Antibody side chains at the surface of RsfS

The antibody Fv covered a largely hydrophobic patch of strands on ribosomal silencing factor RsfS from Acidimicrobiia, together with a neighbouring loop, a helix and a rim of charged residues. All structures and binding effects here were computed, not measured, and may be mistaken.

Target sequence: MASVRQASPVSSGVHALQPSPTDTGAEVPPLVQAAVDGAAEMSAERIVALDVGDVLAITDWFIIASAPNARRVRRIAELMEAHVKAAGGPGPLRTEGLDEAHWVLLDFGEFVAHIFHEPSREYYDLERLWSDVPRREFG

Starting antibody: VH: QVQLQESGPGLVKPSQTLSLTCSFSGFSLDTSWVGVGWIRQPSGKGLEWLAHIYSKDKKFYNPSLKSRLTISKDTSKNQVSLKITSVTAADTAVYFCAHSGVFLPEKYYWGQGTLVTVSS VL: DIQMTQSTSSLSASVGDRVTITCRASQSIGIRLNWYQQKPGKAVKLLIYYADMLASGVPSRFSGSGSGTDYTLTISSLQQEDFATYFCQQLRSLPRTFGQGTKLEIK

Predicted starting complex, target first:
């Protein structure tokens, strides 16, 4: 492989119930992919990445994922941090919500990970508020 | 509960620097994903976004005015300040500060505004 | 910069009328458009955020629609307290820009 990251997987298959019509085909950055891989290793649910940089000037990507219980939410956060570090990235500049684990925020600077306990993901519905930005789905 | 209040000089002479302060409560700029911005409205005219500052000391300016604007914060006093250099009559307006979120819907919660008149 | 245009600066209407106020963006802004109400001597009030979401405490006679470049604010049955200036704001890019406003007056 000549590139820093593997070729993107085929984006067909599993869809969110309301897929974005704005798929521009942009690849996720390597560190975003590393964080996604960490979440997937701990079986995070409905992992999505949102390209928010054109709207938000202070970060470029959101990652949103969820888990059925607080313990899994915390483990996902740990694995995301570990995978980002293994890929040469920084630890989070800020972590919020880890004790309660209803909504954990990991601020990596260039991107922010949002890890929800599943009922909290439905309650806040952050994805609807960002439905107009390009998105990539990972499972 | 989020509250914001602007204060300013009322009257400023041409060529001087206009200094404005936004005092706020109900949120913090040093630990939260929020920002404070400035908007102005000349009499009988539209609204013009001027600048925004966020908790990570990230600052954004209206490009048409950037050379004359400086936004800063004092997190210990819950204040955000705006300076506009070399004012002219075109800078006469009501000046508002507003709170906005980052990853929640960007909704502006506004102060009441303070009138600044630039006159000899 | 994204220019926001409200082609009508003033609109006359009577209590009970259905009123439509329009706003156009110079390029696509998706859903990222807010509507505000401004009355003399009062704080600016958010009515609609992200094109069609009703802000808390705003009467259901207010609605918003649109996507891309063309947006509307509709008041289904105008009330006495609705006479005000209405303006739109795009939140797609910096600088956040506003329409010049539409003043709604008693006919």
């Amino acid at each position: 492989m000549a590139s820093v990251r593997q070729a993107s997987p085929v984006s067909s298959g599993v869809h969110a119930l309301q897929p974005s019509p704005t798929d521009t085909g942009a690849e996720v950055p390597p560190l975003v992919q590393a964080a996604v891989d960490g979440a997937a290793e701990m079986s995070a649910e409905r992992i999505v990445a949102l390209d928010v940089g054109d709207v938000l000037a202070i970060t470029d990507w959101f990652i949103i994922a969820s888990a059925p219980n607080a313990r899994r939410v915390r483990r996902i956060a740990e694995l995301m941090e570990a995978h980002v570090k293994a890929a040469g990235g920084p630890g989070p500049l800020r972590t919020e919500g880890l004790d309660e684990a209803h909504w954990v925020l990991l601020d990596f600077g260039e991107f922010v990970a949002h890890i929800f306990h599943e009922p909290s993901r439905e309650y806040y519905d952050l994805e609807r508020l960002w439905s107009d930005v390009p998105r990539r789905e990972f499972g | 509960q989020v509250q914001l209040q602007e204060s300013g000089p009322g009257l400023v002479k041409p060529s001087q620097t206009l200094s404005l302060t936004c005092s706020f409560s109900g949120f913090s700029l040093d630990t939260s994903w929020v920002g404070v911005g400035w908007i102005r409205q000349p009499s009988g005219k539209g609204l013009e976004w001027l600048a925004h500052i966020y908790s990570k000391d990230k600052k954004f300016y209206n490009p048409s005015l950037k050379s004359r604007l400086t936004i800063s914060k004092d997190t210990s006093k819950n204040q955000v300040s705006l300076k506009i250099t070399s004012v002219t009559a075109a800078d006469t307006a009501v000046y508002f500060c507003a709170h906005s979120g980052v990853f929640l819907p960007e909704k502006y919660y506004w102060g009441q505004g303070t009138l600044v008149t630039v006159s000899s | 910069d994204i220019q926001m245009t409200q082609s009508t600066s003033s609109l006359s209407a009577s209590v009970g009328d259905r009123v439509t106020i329009t706003c156009r963006a110079s390029q696509s802004i998706g859903i990222r458009l807010n509507w505000y109400q401004q009355k003399p001597g009062k704080a600016v009030k958010l009515l609609i955020y992200y094109a069609d979401m009703l802000a808390s405490g705003v009467p259901s006679r207010f609605s918003g629609s649109g996507s891309g470049t063309d947006y509307t604010l509709t008041i289904s049955s105008l009330q006495q307290e609705d006479f005000a200036t209405y303006f739109c704001q795009q939140l797609r890019s910096l600088p956040r820009t506003f329409g010049q406003g539409t003043k709604l007056e008693i006919k």

Numbering runs sequentially along each chain. Antibody residues are marked heavy-chain or light-chain, and unmarked residues belong to the target. The starting antibody was the initial lead.

The first candidate combined heavy-chain V102L and F103Y with light-chain R32Y. The valine had touched L56, while the phenylalanine lay among F62, W103, L105 and H114. The arginine had met V55, L129 and W130 and formed a salt bridge with D132. Predicted binding was weaker. No reliable pose emerged, so the loss could not be traced to particular contacts.

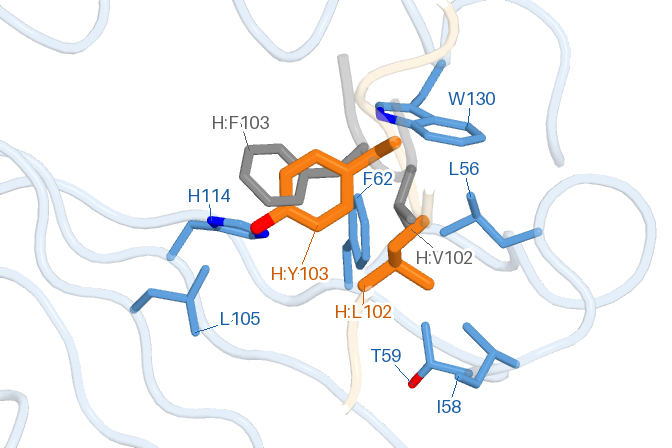
Heavy-chain F103Y and V102L are shown near L56, F62, L105 and H114, with old side chains gray, new ones orange and target residues blue. Each close-up shows one of several predicted models, with close polar atoms joined by dashes; a bond that most other predictions lack is treated as absent in the text.

Next came heavy-chain K56Y with light-chain M53N and R96Y. The lysine had paired with D107, the methionine had rested against R128 and L129, and the arginine had hydrogen-bonded to the V55 backbone. This candidate had stronger predicted binding and became the current lead. Heavy-chain Y56 lay against R94 and hydrogen-bonded to it, light-chain N53 bonded to R128, and light-chain Y96 found no lasting partner. The new bonds may have outweighed those lost, though no swap was tested alone.

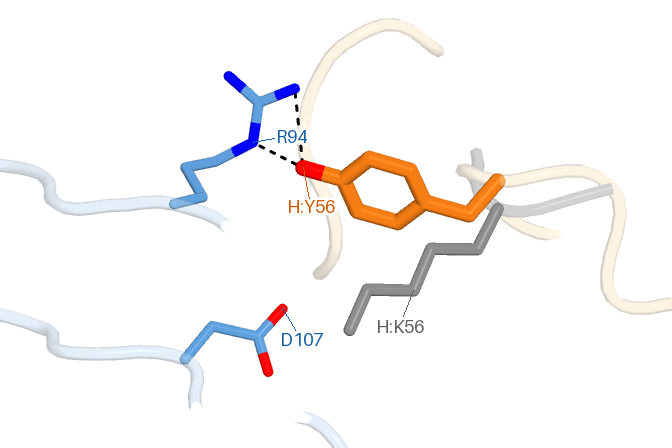
Heavy-chain K56Y is shown with R94 and D107, the old binder overlaid on the new pose.

Heavy-chain D30E was then joined to light-chain S28T and R32Y. The aspartate had made a backbone hydrogen bond to R94, the serine had no regular contact, and the arginine still held V55, L129, W130 and D132. Binding was predicted to be far weaker, and the complex could not be placed with confidence. Both candidates carrying light-chain R32Y had lacked a reliable pose, suggesting that the salt bridge to D132 helped anchor the antibody.

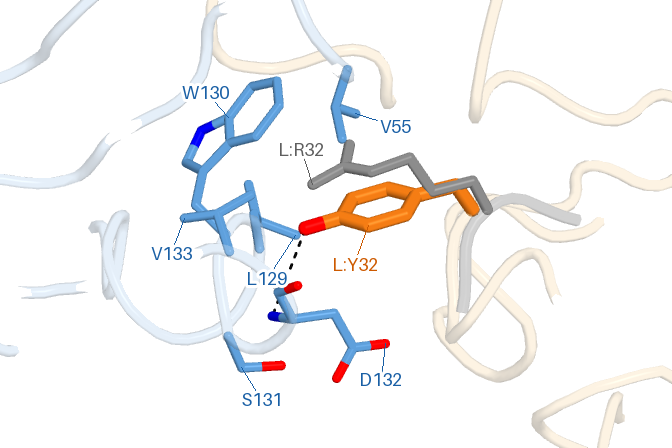
Light-chain R32Y appears beside V55, L129, W130 and D132.

The single swap heavy-chain W33G removed a large CDR-H1 ring that had pressed against I58, L105, D107 and V112. Predicted binding became far stronger, and the swap was kept. Glycine only grazed I58, but other contacts appeared: heavy-chain S32 with D107, heavy-chain Y56 with L93, and heavy-chain V102 with W130. Despite its many contacts, the tryptophan had probably held its neighbours away from the target.

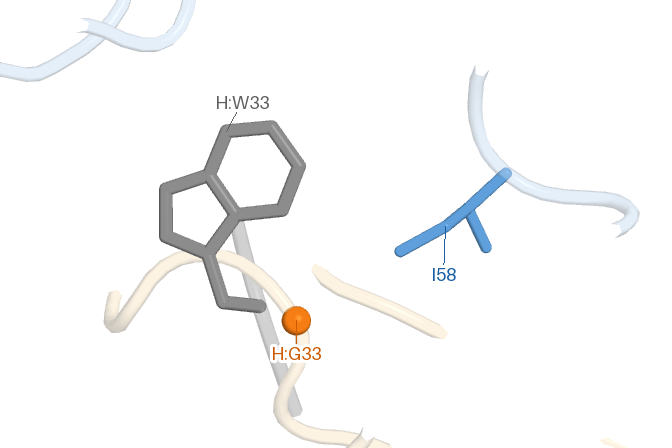
Heavy-chain W33G is shown beside I58, the old binder overlaid on the new pose.

Heavy-chain T31N replaced a threonine that only brushed E96. Predicted binding was essentially unchanged, and the current lead stayed. Asparagine leaned on E96 and hydrogen-bonded to it, but that bond may only have repaid the cost of displacing water.

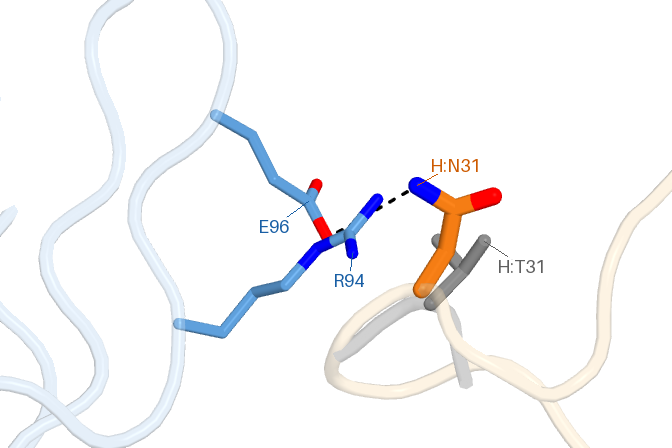
Heavy-chain T31N is drawn with R94 and E96.

Another candidate carried heavy-chain T31K and V102M with light-chain S28T. The threonine had skimmed E96, the valine had fitted against L56, I58 and W130, and the serine had no stable partner. The result was weaker predicted binding. Lysine scarcely reached R94 and E96, light-chain T28 stayed unengaged, and methionine missed W130. Heavy-chain F103 gained I58 but lost W103, and heavy-chain L104 lost Y124, so the longer methionine may have unsettled CDR-H3.

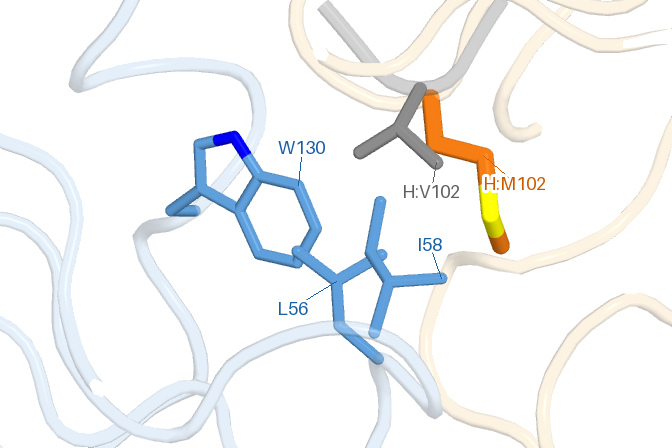
Heavy-chain V102M appears with L56, I58 and W130.

Light-chain N53W exchanged the CDR-L2 asparagine bonded to R128 for a large aromatic residue. Predicted binding weakened. Tryptophan spread over R5, R128 and L129 without making the hydrogen bond, which suggested that a compact polar contact suited this helix better than added surface.

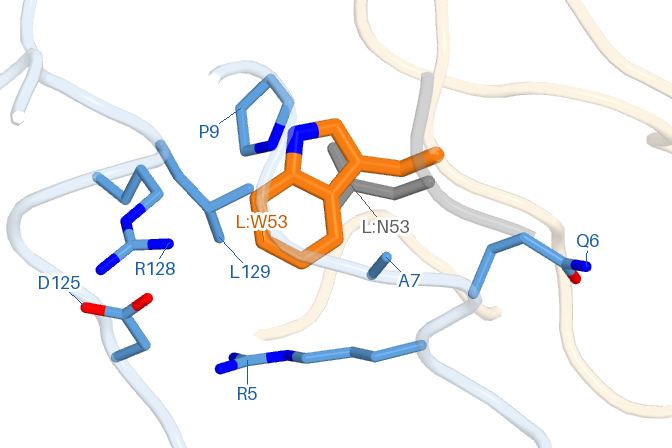
Light-chain N53W is shown near R5, D125, R128 and L129.

Heavy-chain S32P was tried with light-chain I31K and N53M. The serine had hydrogen-bonded to E96 through its backbone and to D107, the isoleucine had contacted L129 and D132, and the asparagine had bonded to R128. Predicted binding came out far weaker. Proline touched R94, E96, L105 and D107 but made neither bond, plausibly because it has no backbone NH or hydroxyl. Lysine had no lasting contact, and methionine merely rested on R128. Hydrogen bonds vanished at all three sites, so any of them could have contributed.

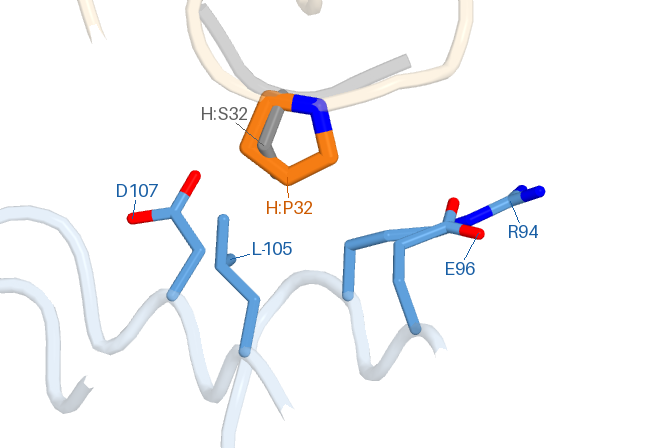
Heavy-chain S32P is drawn among R94, E96, L105 and D107.

The pair heavy-chain F60K and light-chain D52N replaced a ring covering A57 and I58 and an aspartate just reaching R128. This gave weaker predicted binding. Lysine retained only A57, while asparagine remained at the fringe of R128. Losing hydrophobic cover on I58 seemed the likelier cause.

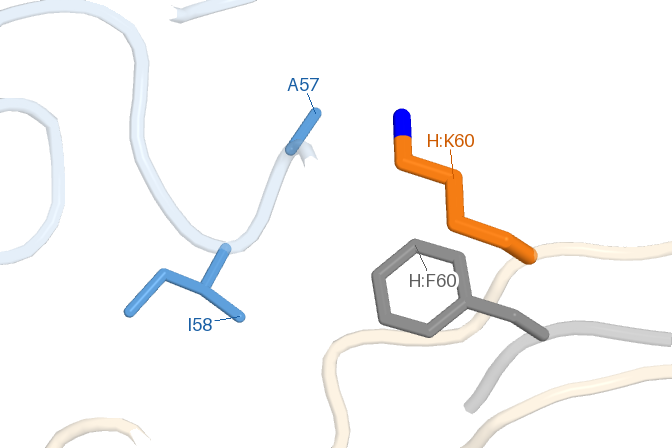
Heavy-chain F60K appears beside A57 and I58.

Heavy-chain G101N and Y108E changed two CDR-H3 residues that had no consistent contact with the target. Predicted binding was stronger, and both swaps entered the current lead. Neither new residue engaged the target, although heavy-chain Y56 gained packing against R94 and heavy-chain V102 lost W130. These contacts did not clearly explain the gain; an effect on loop shape was one possibility.

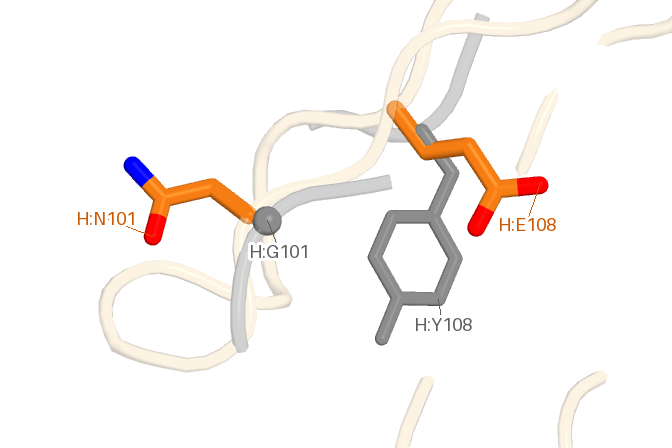
Heavy-chain G101N and Y108E are shown with no target residue close enough to draw.

Light-chain I31L, N53T and L91D followed. The isoleucine now only brushed L129 and D132, the asparagine bonded to R128, and the leucine grazed V55. The candidate was weaker in predicted binding. The new leucine skimmed S131, threonine preserved the R128 bond, and aspartate remained just within reach of V55. Placing a charge beside that hydrophobic residue may have been costly, but the contacts left the cause unclear.

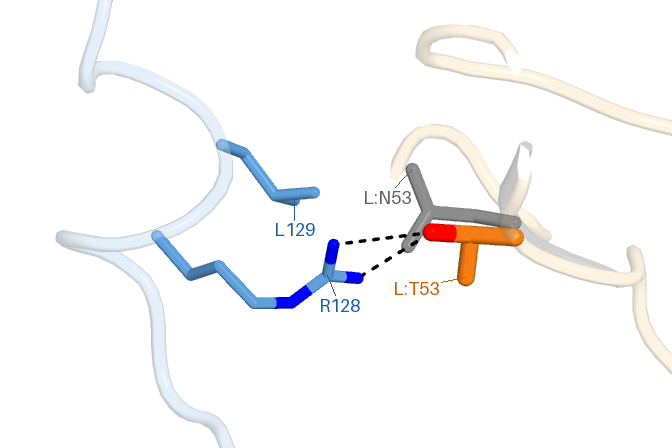
Light-chain N53T is drawn with R128 and L129.

Heavy-chain S32N, Y56W and K58R enlarged three side chains. The serine had bonded to E96 and D107, the tyrosine to the L93 backbone, and the lysine to the I58 backbone. Far weaker binding was predicted. Asparagine kept the E96 bond but lost D107, while tryptophan lay against L93 and R94 without a hydrogen bond. Arginine held I58 and added a salt bridge to D107, apparently too little to offset the losses.

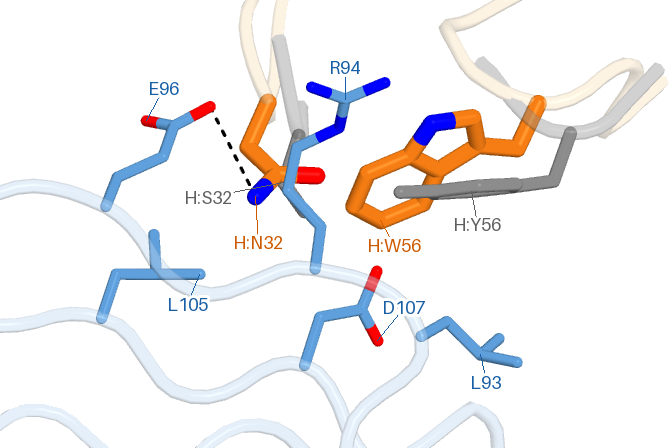
Heavy-chain S32N and Y56W appear with L93, R94, E96, L105 and D107.

Heavy-chain G33M put a side chain where glycine had made only glancing contact with I58. Predicted binding turned weaker. Methionine settled against I58 and T59, yet like tryptophan it fared worse than glycine. The position seemed to need either empty space or glycine's backbone freedom.

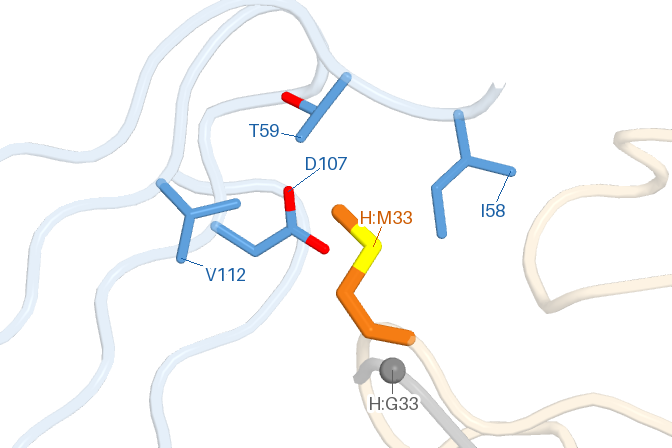
Heavy-chain G33M is shown near I58, T59, D107 and V112.

Light-chain Y96F removed the hydroxyl from a CDR-L3 tyrosine that lightly touched A57. The prediction was for weaker binding. Phenylalanine made no persistent contact and the pose shifted, so the hydroxyl may have helped position the antibody indirectly.

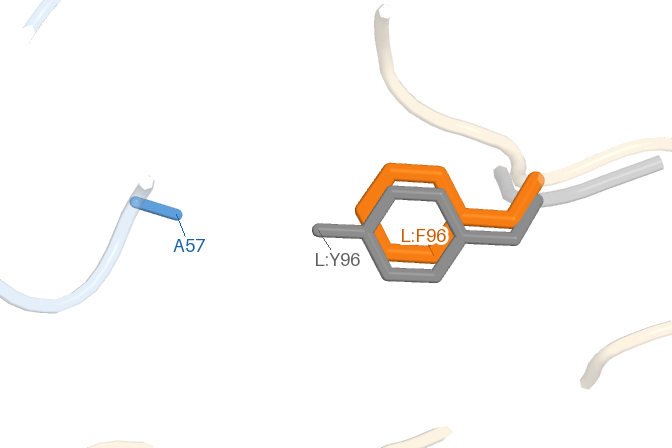
Light-chain Y96F appears beside A57.

The best design overall carried heavy-chain W33G, K56Y, G101N and Y108E with light-chain M53N and R96Y. Its interface was modelled with confidence, and its predicted binding was far stronger than that of the starting antibody.

Final antibody: VH: QVQLQESGPGLVKPSQTLSLTCSFSGFSLDTSGVGVGWIRQPSGKGLEWLAHIYSYDKKFYNPSLKSRLTISKDTSKNQVSLKITSVTAADTAVYFCAHSNVFLPEKEYWGQGTLVTVSS VL: DIQMTQSTSSLSASVGDRVTITCRASQSIGIRLNWYQQKPGKAVKLLIYYADNLASGVPSRFSGSGSGTDYTLTISSLQQEDFATYFCQQLRSLPYTFGQGTKLEIK

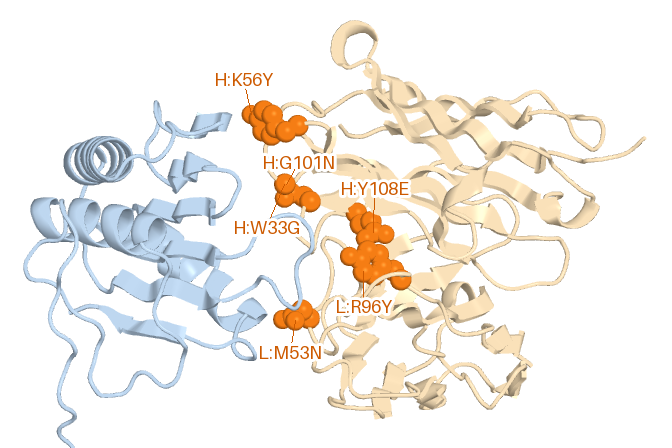
The whole final complex is shown with the target pale blue, the antibody pale orange and side chains that differ from the start as orange spheres.

The predictions favored a hydrophobic centre, with heavy-chain F103 among F62, W103, L105, V112 and H114, heavy-chain V102 and F60 on the loop around I58, and heavy-chain L104 and P105 against the helix. Around it they favored well-placed polar groups: heavy-chain S32 bonded to E96 and D107, heavy-chain Y56 to the L93 backbone, light-chain R32 to D132, and light-chain N53 to R128. Many of these preferences rested on grouped swaps or modelled contacts alone. Single swaps gave the clearest advice, which was to avoid bulk at heavy-chain 33, a large ring at light-chain 53, and loss of the tyrosine hydroxyl at light-chain 96. Extra contacts did not by themselves mean stronger predicted binding.